Reading a nanobody interface on a YdhG-like protein

The target is a YdhG-like domain-containing protein from Alphaproteobacteria, possibly just one domain of it: MGKSQTVEEFLSALSHRRIDDIRALRRILLGVDPGVSERIKWNAPSFCWAGDDRITMRLHPGDRLELILHRGVKTKDASTFRFVDPTGRIEWAAPDRGVVRINDPEADIEELVALAKAWFAATA

The starting design is a nanobody: QVKLQQSGGGLVQPGGSLRLSCAASESIFSRNILGWYRQAPGNQRELVATILPDGFMLYADSVKGRFTISRDNAKNTVYLQMNNLEPGDTAVYYCNLGVRIGRGSRQRYWGQGTQVTVSS

Backbone model:
Amino acid sequence: MGKSQTVEEFLSALSHRRIDDIRALRRILLGVDPGVSERIKWNAPSFCWAGDDRITMRLHPGDRLELILHRGVKTKDASTFRFVDPTGRIEWAAPDRGVVRINDPEADIEELVALAKAWFAATA
Amino acid sequence: QVKLQQSGGGLVQPGGSLRLSCAASESIFSRNILGWYRQAPGNQRELVATILPDGFMLYADSVKGRFTISRDNAKNTVYLQMNNLEPGDTAVYYCNLGVRIGRGSRQRYWGQGTQVTVSS
């Protein structure tokens, strides 16, 4: 079973009403640090830091566009994990797993960059 | 009231260079988001480059490696250096200033636009 080889191949084949917002968001997240890499995870673009996925898009159902902030697929001890949310926009599912809804990446670029930098640093 | 005055632009052959400038009437660039957008006929306005207060820079994929955004806070001016220009870069270019006016809210100010035409 084949899957998309690159994020660009995935996006080129994607049928999503908000594709331009998705591409803008991708550019922002990749630009946060030269050490950020990308791959497809959970059937969506995922941005990797310190050897594992840390921020992954959620694109379904419909025209959904969200960022899932996480520490990878394996459960980690979160009892001492602390994160000061620079945006106030994270909807927390766990102390180290949250969701951010994206309305307009260009309008939110400063907050998104600050959030991604802080999340990568906290989860390194 | 913030006013943005653009300069530069014009007609250039493929492979050529241009430098766009955008000056503000007030000393507000160091704390605000600056960017360049462009709009070709029949297309939506698109981001070209942006620079944040902390120096983070973001470029559209189509211009990465060829265009450089920079700012001079002492002169209240933002620049776009455009190298190795291609016909596809033909557009009206707009500078943009995003001023925070509340939590999660920005007032955007636009320059008047300047035409860049890349043609043999």

Every structure and binding effect here, however plausible, is a computed prediction and has not been measured. Numbering runs sequentially along each chain, not by an antibody scheme, and all mutations are in the binder.

The nanobody starts against a mostly helical surface. Its I33 (CDR1), L52 and P53 (CDR2) rest on target E110. Also in CDR2, F56 covers target G31, V32 and V113, L58 lies against target R27 and I28, and D54 forms a salt bridge with target K117. In CDR3, R100 pairs with target E110 and E111, R106 pairs with target E110, and R108 hydrogen-bonds to the backbone of target E106. This design is the first running best.

Round 1. How does R100→Q change binding to the target?

Result: It erodes predicted binding, so the running best stays. Glutamine lacks the positive charge that pairs with target E110 and E111, a likely reason for the loss. The variant has no reliable pose from which to read new contacts.

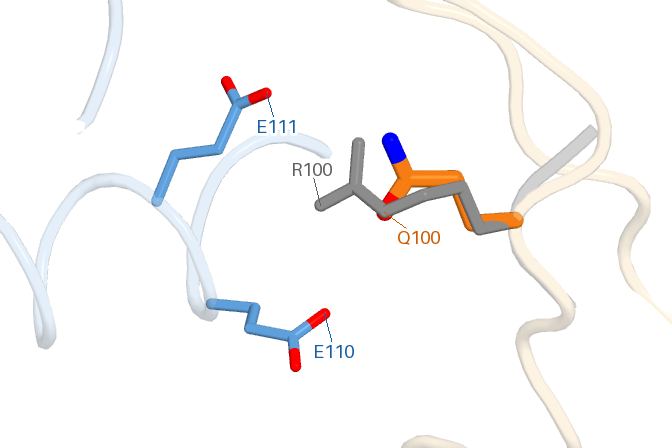
R100→Q beside target E110 and E111, with the old side chain gray, the new one orange and target residues blue. Throughout, dashed lines are the polar contacts of just the one model drawn; the discussion ignores those that don't recur across predictions.

Round 2. Assume I33→V + D54→E are introduced. Is binding predicted to drop?

Result: No, it is predicted to rise, and both mutations carry forward. V33 touches target I109 as well as E110. E54 gives up the salt bridge to target K117 and sits near the like charge of E110, which hardly explains a gain. Neither mutation can be credited alone.

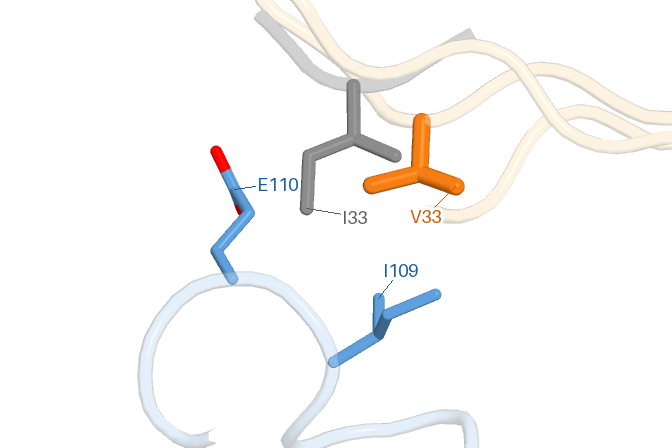
I33→V with target I109 and E110.

Round 3. What does L58→I + R103→G do to affinity for the target?

Result: It sharply reduces predicted affinity, and the pair is dropped. Binder L58 fits against target R27 and I28, while R103 in CDR3 leans on target R89 despite their shared charge. Altered branching or the missing arginine could be responsible, but the variant's placement is too uncertain to tell.

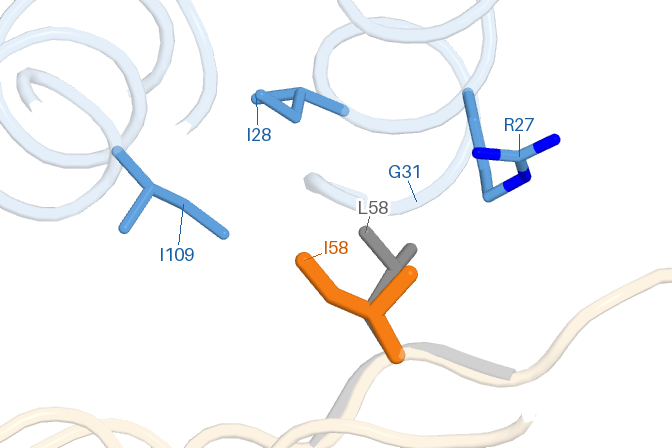
L58→I with target R27, I28, G31 and I109.

Round 4. Briefly, how does G104→Q change binding?

Result: Predicted binding weakens, so glycine stays. This CDR3 glycine makes a backbone hydrogen bond to target D108. Glutamine instead lies against target R89, which binder R103 no longer touches. Contacts gained elsewhere, including a salt bridge from R100 to target E110, do not compensate. Glycine may permit a loop shape that suits this site.

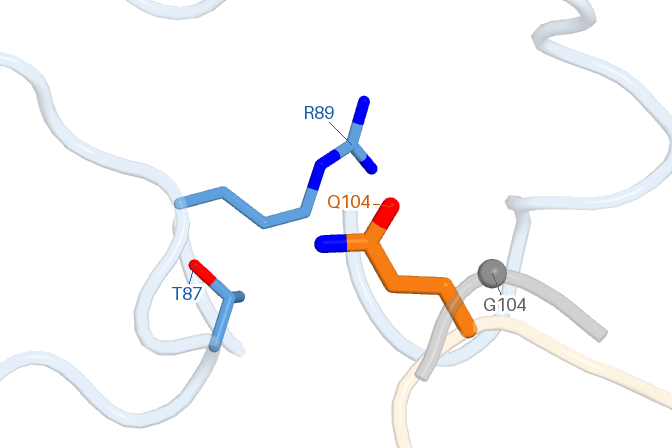
G104→Q with target T87 and R89.

Round 5. Suppose L52→I + G98→I are introduced. Is binding predicted to drop?

Result: No, it is expected to rise, making this the running best. I52 keeps leucine's contacts with target I109 and E110. In CDR3, I98 reaches target A107, where glycine has no lasting contact. Binder L47, T50 and E54 gain packing, while V33 and R103 lose some. Added nonpolar contact may help, though the two mutations are not separated.

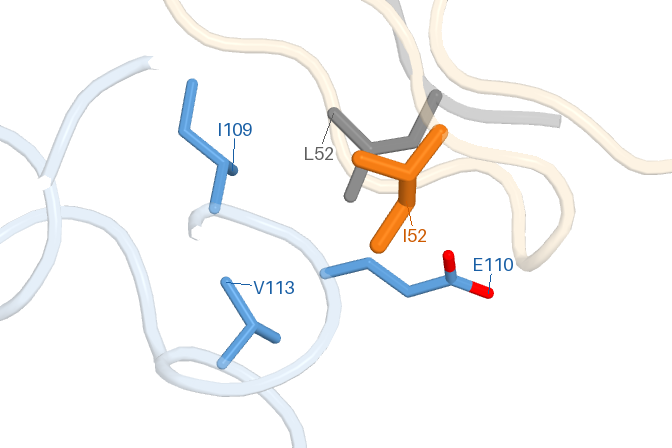
L52→I with target I109, E110 and V113.

Round 6. What does V33→T + R106→D do to affinity?

Result: Predicted affinity falls steeply, no dependable pose emerges, and neither mutation is kept. V33 only grazes target E110, but binder R106 bonds to the backbone of target A107 and forms salt bridges with D108 and E111. Aspartate would face those acids with a like charge, making repulsion a plausible cause.

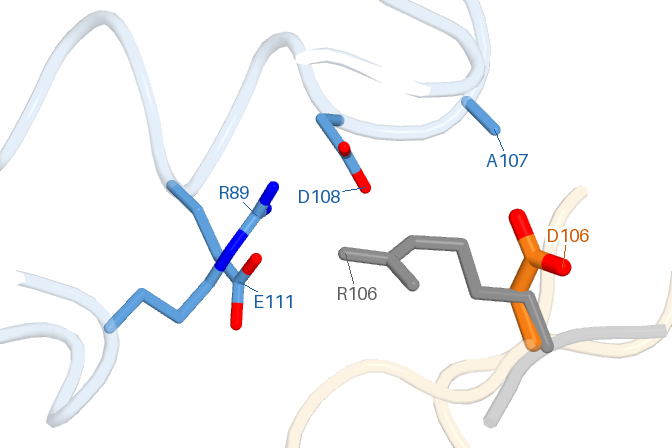
R106→D with target R89, A107, D108 and E111.

Round 7. How, in short, does R100→E + R108→G change binding?

Result: It greatly erodes predicted binding, and the running best is unchanged. Binder R100 pairs with target E111, and binder R108 with target D104. Reversing one charge and deleting the other probably spoils the match to this acidic surface, although the variant cannot be placed with confidence.

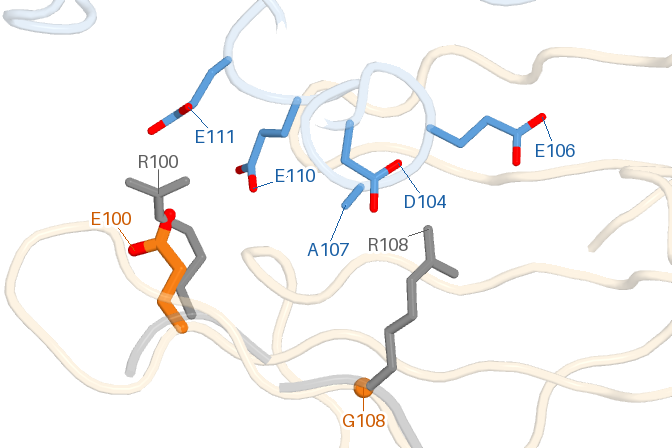
R100→E + R108→G with target D104, E106, A107, E110 and E111.

Round 8. Assume L58→Y is introduced. Is binding predicted to drop?

Result: Yes, it is predicted to drop, so leucine remains. Tyrosine still touches target R27 and I28, reaches E106 and I109, and hydrogen-bonds to R27 and E106. However, binder Y37 loses its hydrogen bond to target E106, and I52 and E54 lose packing. The larger ring may gain its contacts at its neighbors' expense.

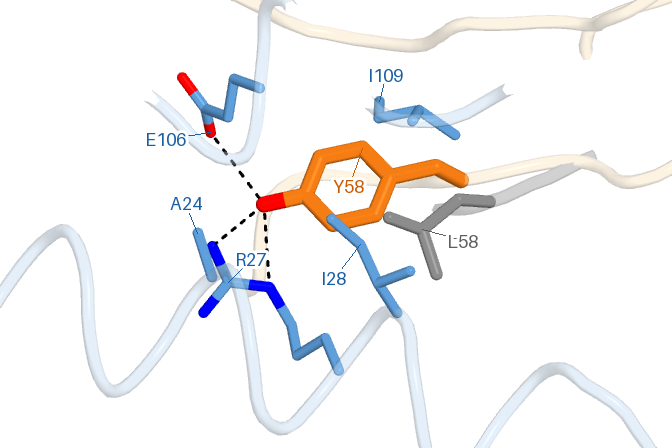
L58→Y with target A24, R27, I28, E106 and I109.

Round 9. What does R106→H do to affinity?

Result: It raises predicted affinity and joins the running best. Histidine keeps arginine's packing and backbone hydrogen bond at target A107, replaces the salt bridges to D108 and E111 with hydrogen bonds, and rests against D108. It also avoids arginine's like-charge encounter with target R89. A compact, largely neutral donor seems to suit this mixture of charges.

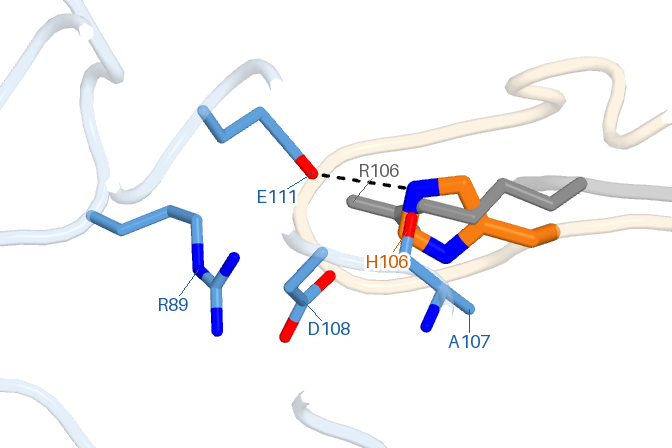
R106→H with target R89, A107, D108 and E111.

Round 10. How does I52→V + P53→A change binding?

Result: Predicted binding is much weaker, and both are discarded. Valine holds target I109 and E110 but loses isoleucine's contact with V113. Alanine only brushes target E110, where proline sits snugly. Binder L47, E54 and R100 also lose packing, though R108 gains a salt bridge to target E106. Shrinking two adjacent side chains probably loosens the fit.

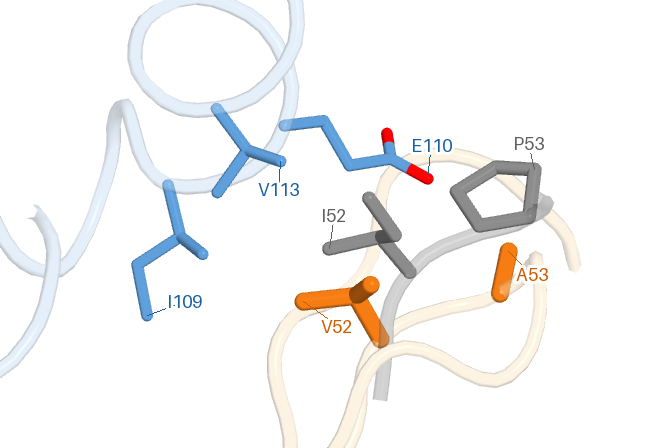
I52→V + P53→A with target I109, E110 and V113.

Round 11. Suppose R100→G is introduced. Is binding predicted to drop?

Result: Yes, a large drop is predicted, so arginine stays. Glycine can supply neither the packing nor the salt bridge with target E111, and the pose becomes unreliable. Together with the glutamine and glutamate variants, this points to a need for positive charge here.

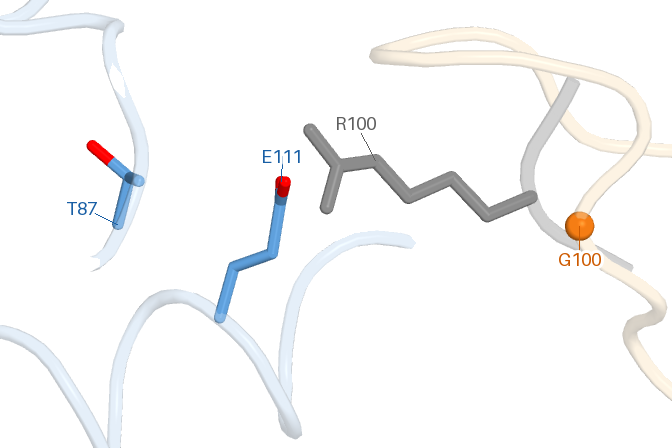
R100→G with target T87 and E111.

Round 12. What does F56→L + R103→T do to affinity?

Result: It cuts predicted affinity heavily, and the running best holds. Leucine retains target G31 and V113 but misses I109, which phenylalanine reaches. Threonine still touches target R89 but loses arginine's packing and backbone hydrogen bond at G88. Either shortened side chain could account for the decline.

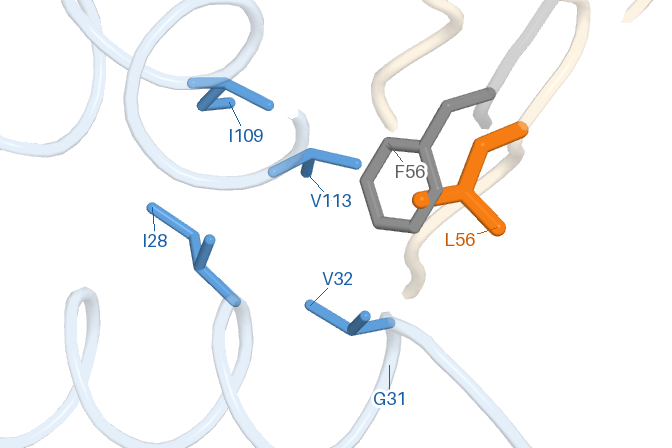
F56→L with target I28, G31, V32, I109 and V113.

Round 13. Briefly, how does F56→V + I98→L change binding?

Result: It severely erodes predicted binding, so neither carries forward. L98 meets target A107 just as isoleucine does, whereas V56 merely skims target G31, V113 and K117 and loses I109. Binder H106 also lets go of target D108. Losing the ring's broad nonpolar face is the likelier cause, though it is not tested alone.

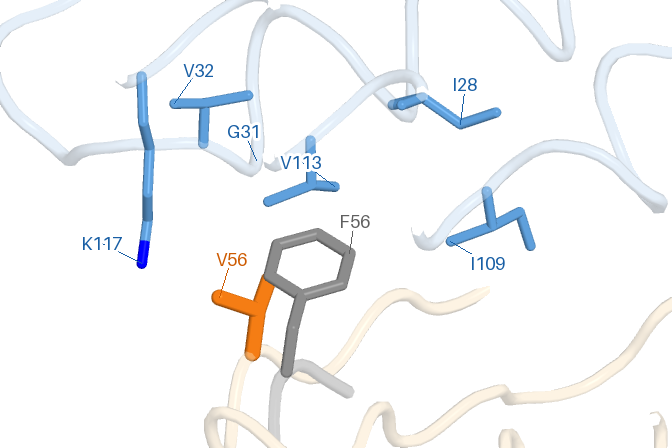
F56→V with target I28, G31, V32, I109, V113 and K117.

Round 14. Assume I52→T is introduced. Is binding predicted to drop?

Result: Yes, it is predicted to drop sharply, and isoleucine is retained. Like valine, threonine touches target I109 and E110 but falls short of V113. Binder H106 also loses its hydrogen bonds to target A107 and D108. This position appears to need a longer nonpolar side chain.

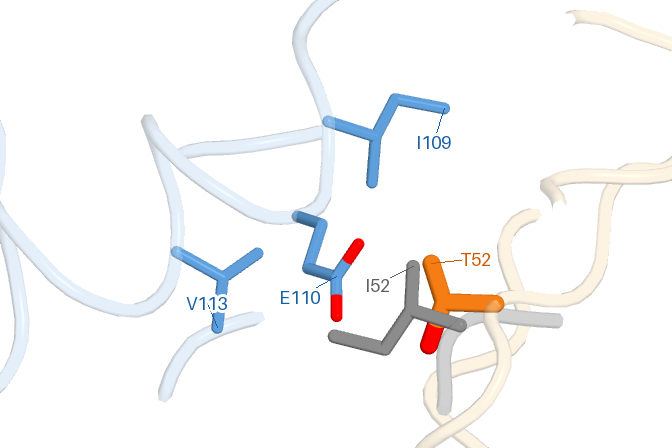
I52→T with target I109, E110 and V113.

Round 15. What does V33→T do to affinity?

Result: It raises predicted affinity and becomes the running best. Both side chains make only glancing contact with target E110, so the contacts do not explain the gain. The result does suggest that R106→D drives the loss in round 6, although the background now differs.

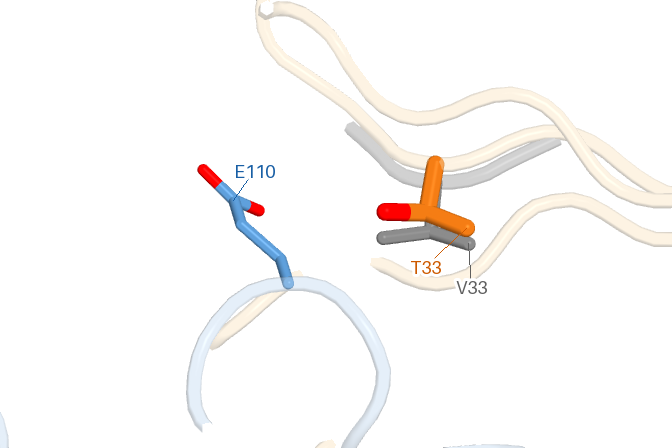
V33→T with target E110.

The best design overall carries I33→T + L52→I + D54→E + G98→I + R106→H. It has a confidently modelled interface and is predicted to bind far better than the start: QVKLQQSGGGLVQPGGSLRLSCAASESIFSRNTLGWYRQAPGNQRELVATIIPEGFMLYADSVKGRFTISRDNAKNTVYLQMNNLEPGDTAVYYCNLIVRIGRGSHQRYWGQGTQVTVSS

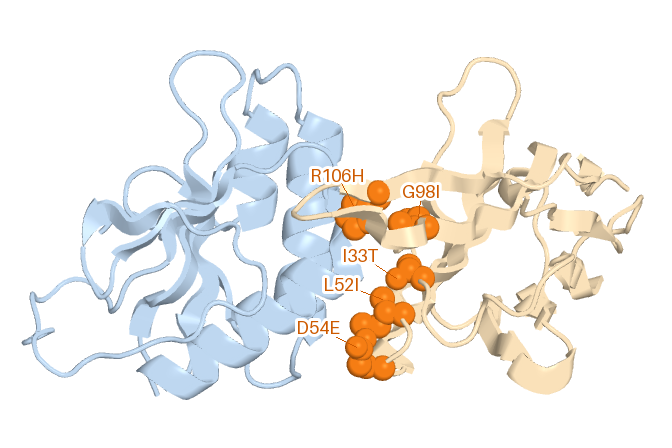
The final complex, with the target pale blue, the binder pale orange and side chains that differ from the start as orange spheres.

The predictions favor a binder that covers the target's nonpolar helical patch and complements the acids beside it. In CDR2, that means isoleucine at 52 against target I109 and E110, and leucine at 58 against target R27 and I28. Proline at 53 and phenylalanine at 56, which spans target G31, I109 and V113, also look worth keeping, though they are only changed in pairs. Threonine is preferred to valine at 33.

In CDR3, the favored residues are arginine at 100 for target E111, glycine at 104, and histidine at 106 for target A107 and D108. Evidence from paired mutations also supports I98 on target A107, R103 on target G88 and R89, and R108 opposite target D104.

The models argue against shrinking the side chains at binder positions 52 and 56, putting tyrosine at 58, removing the positive charge at 100, or placing acids at 100 or 106. Extra contacts at one position do not guarantee better predicted binding, so check what its neighbors lose.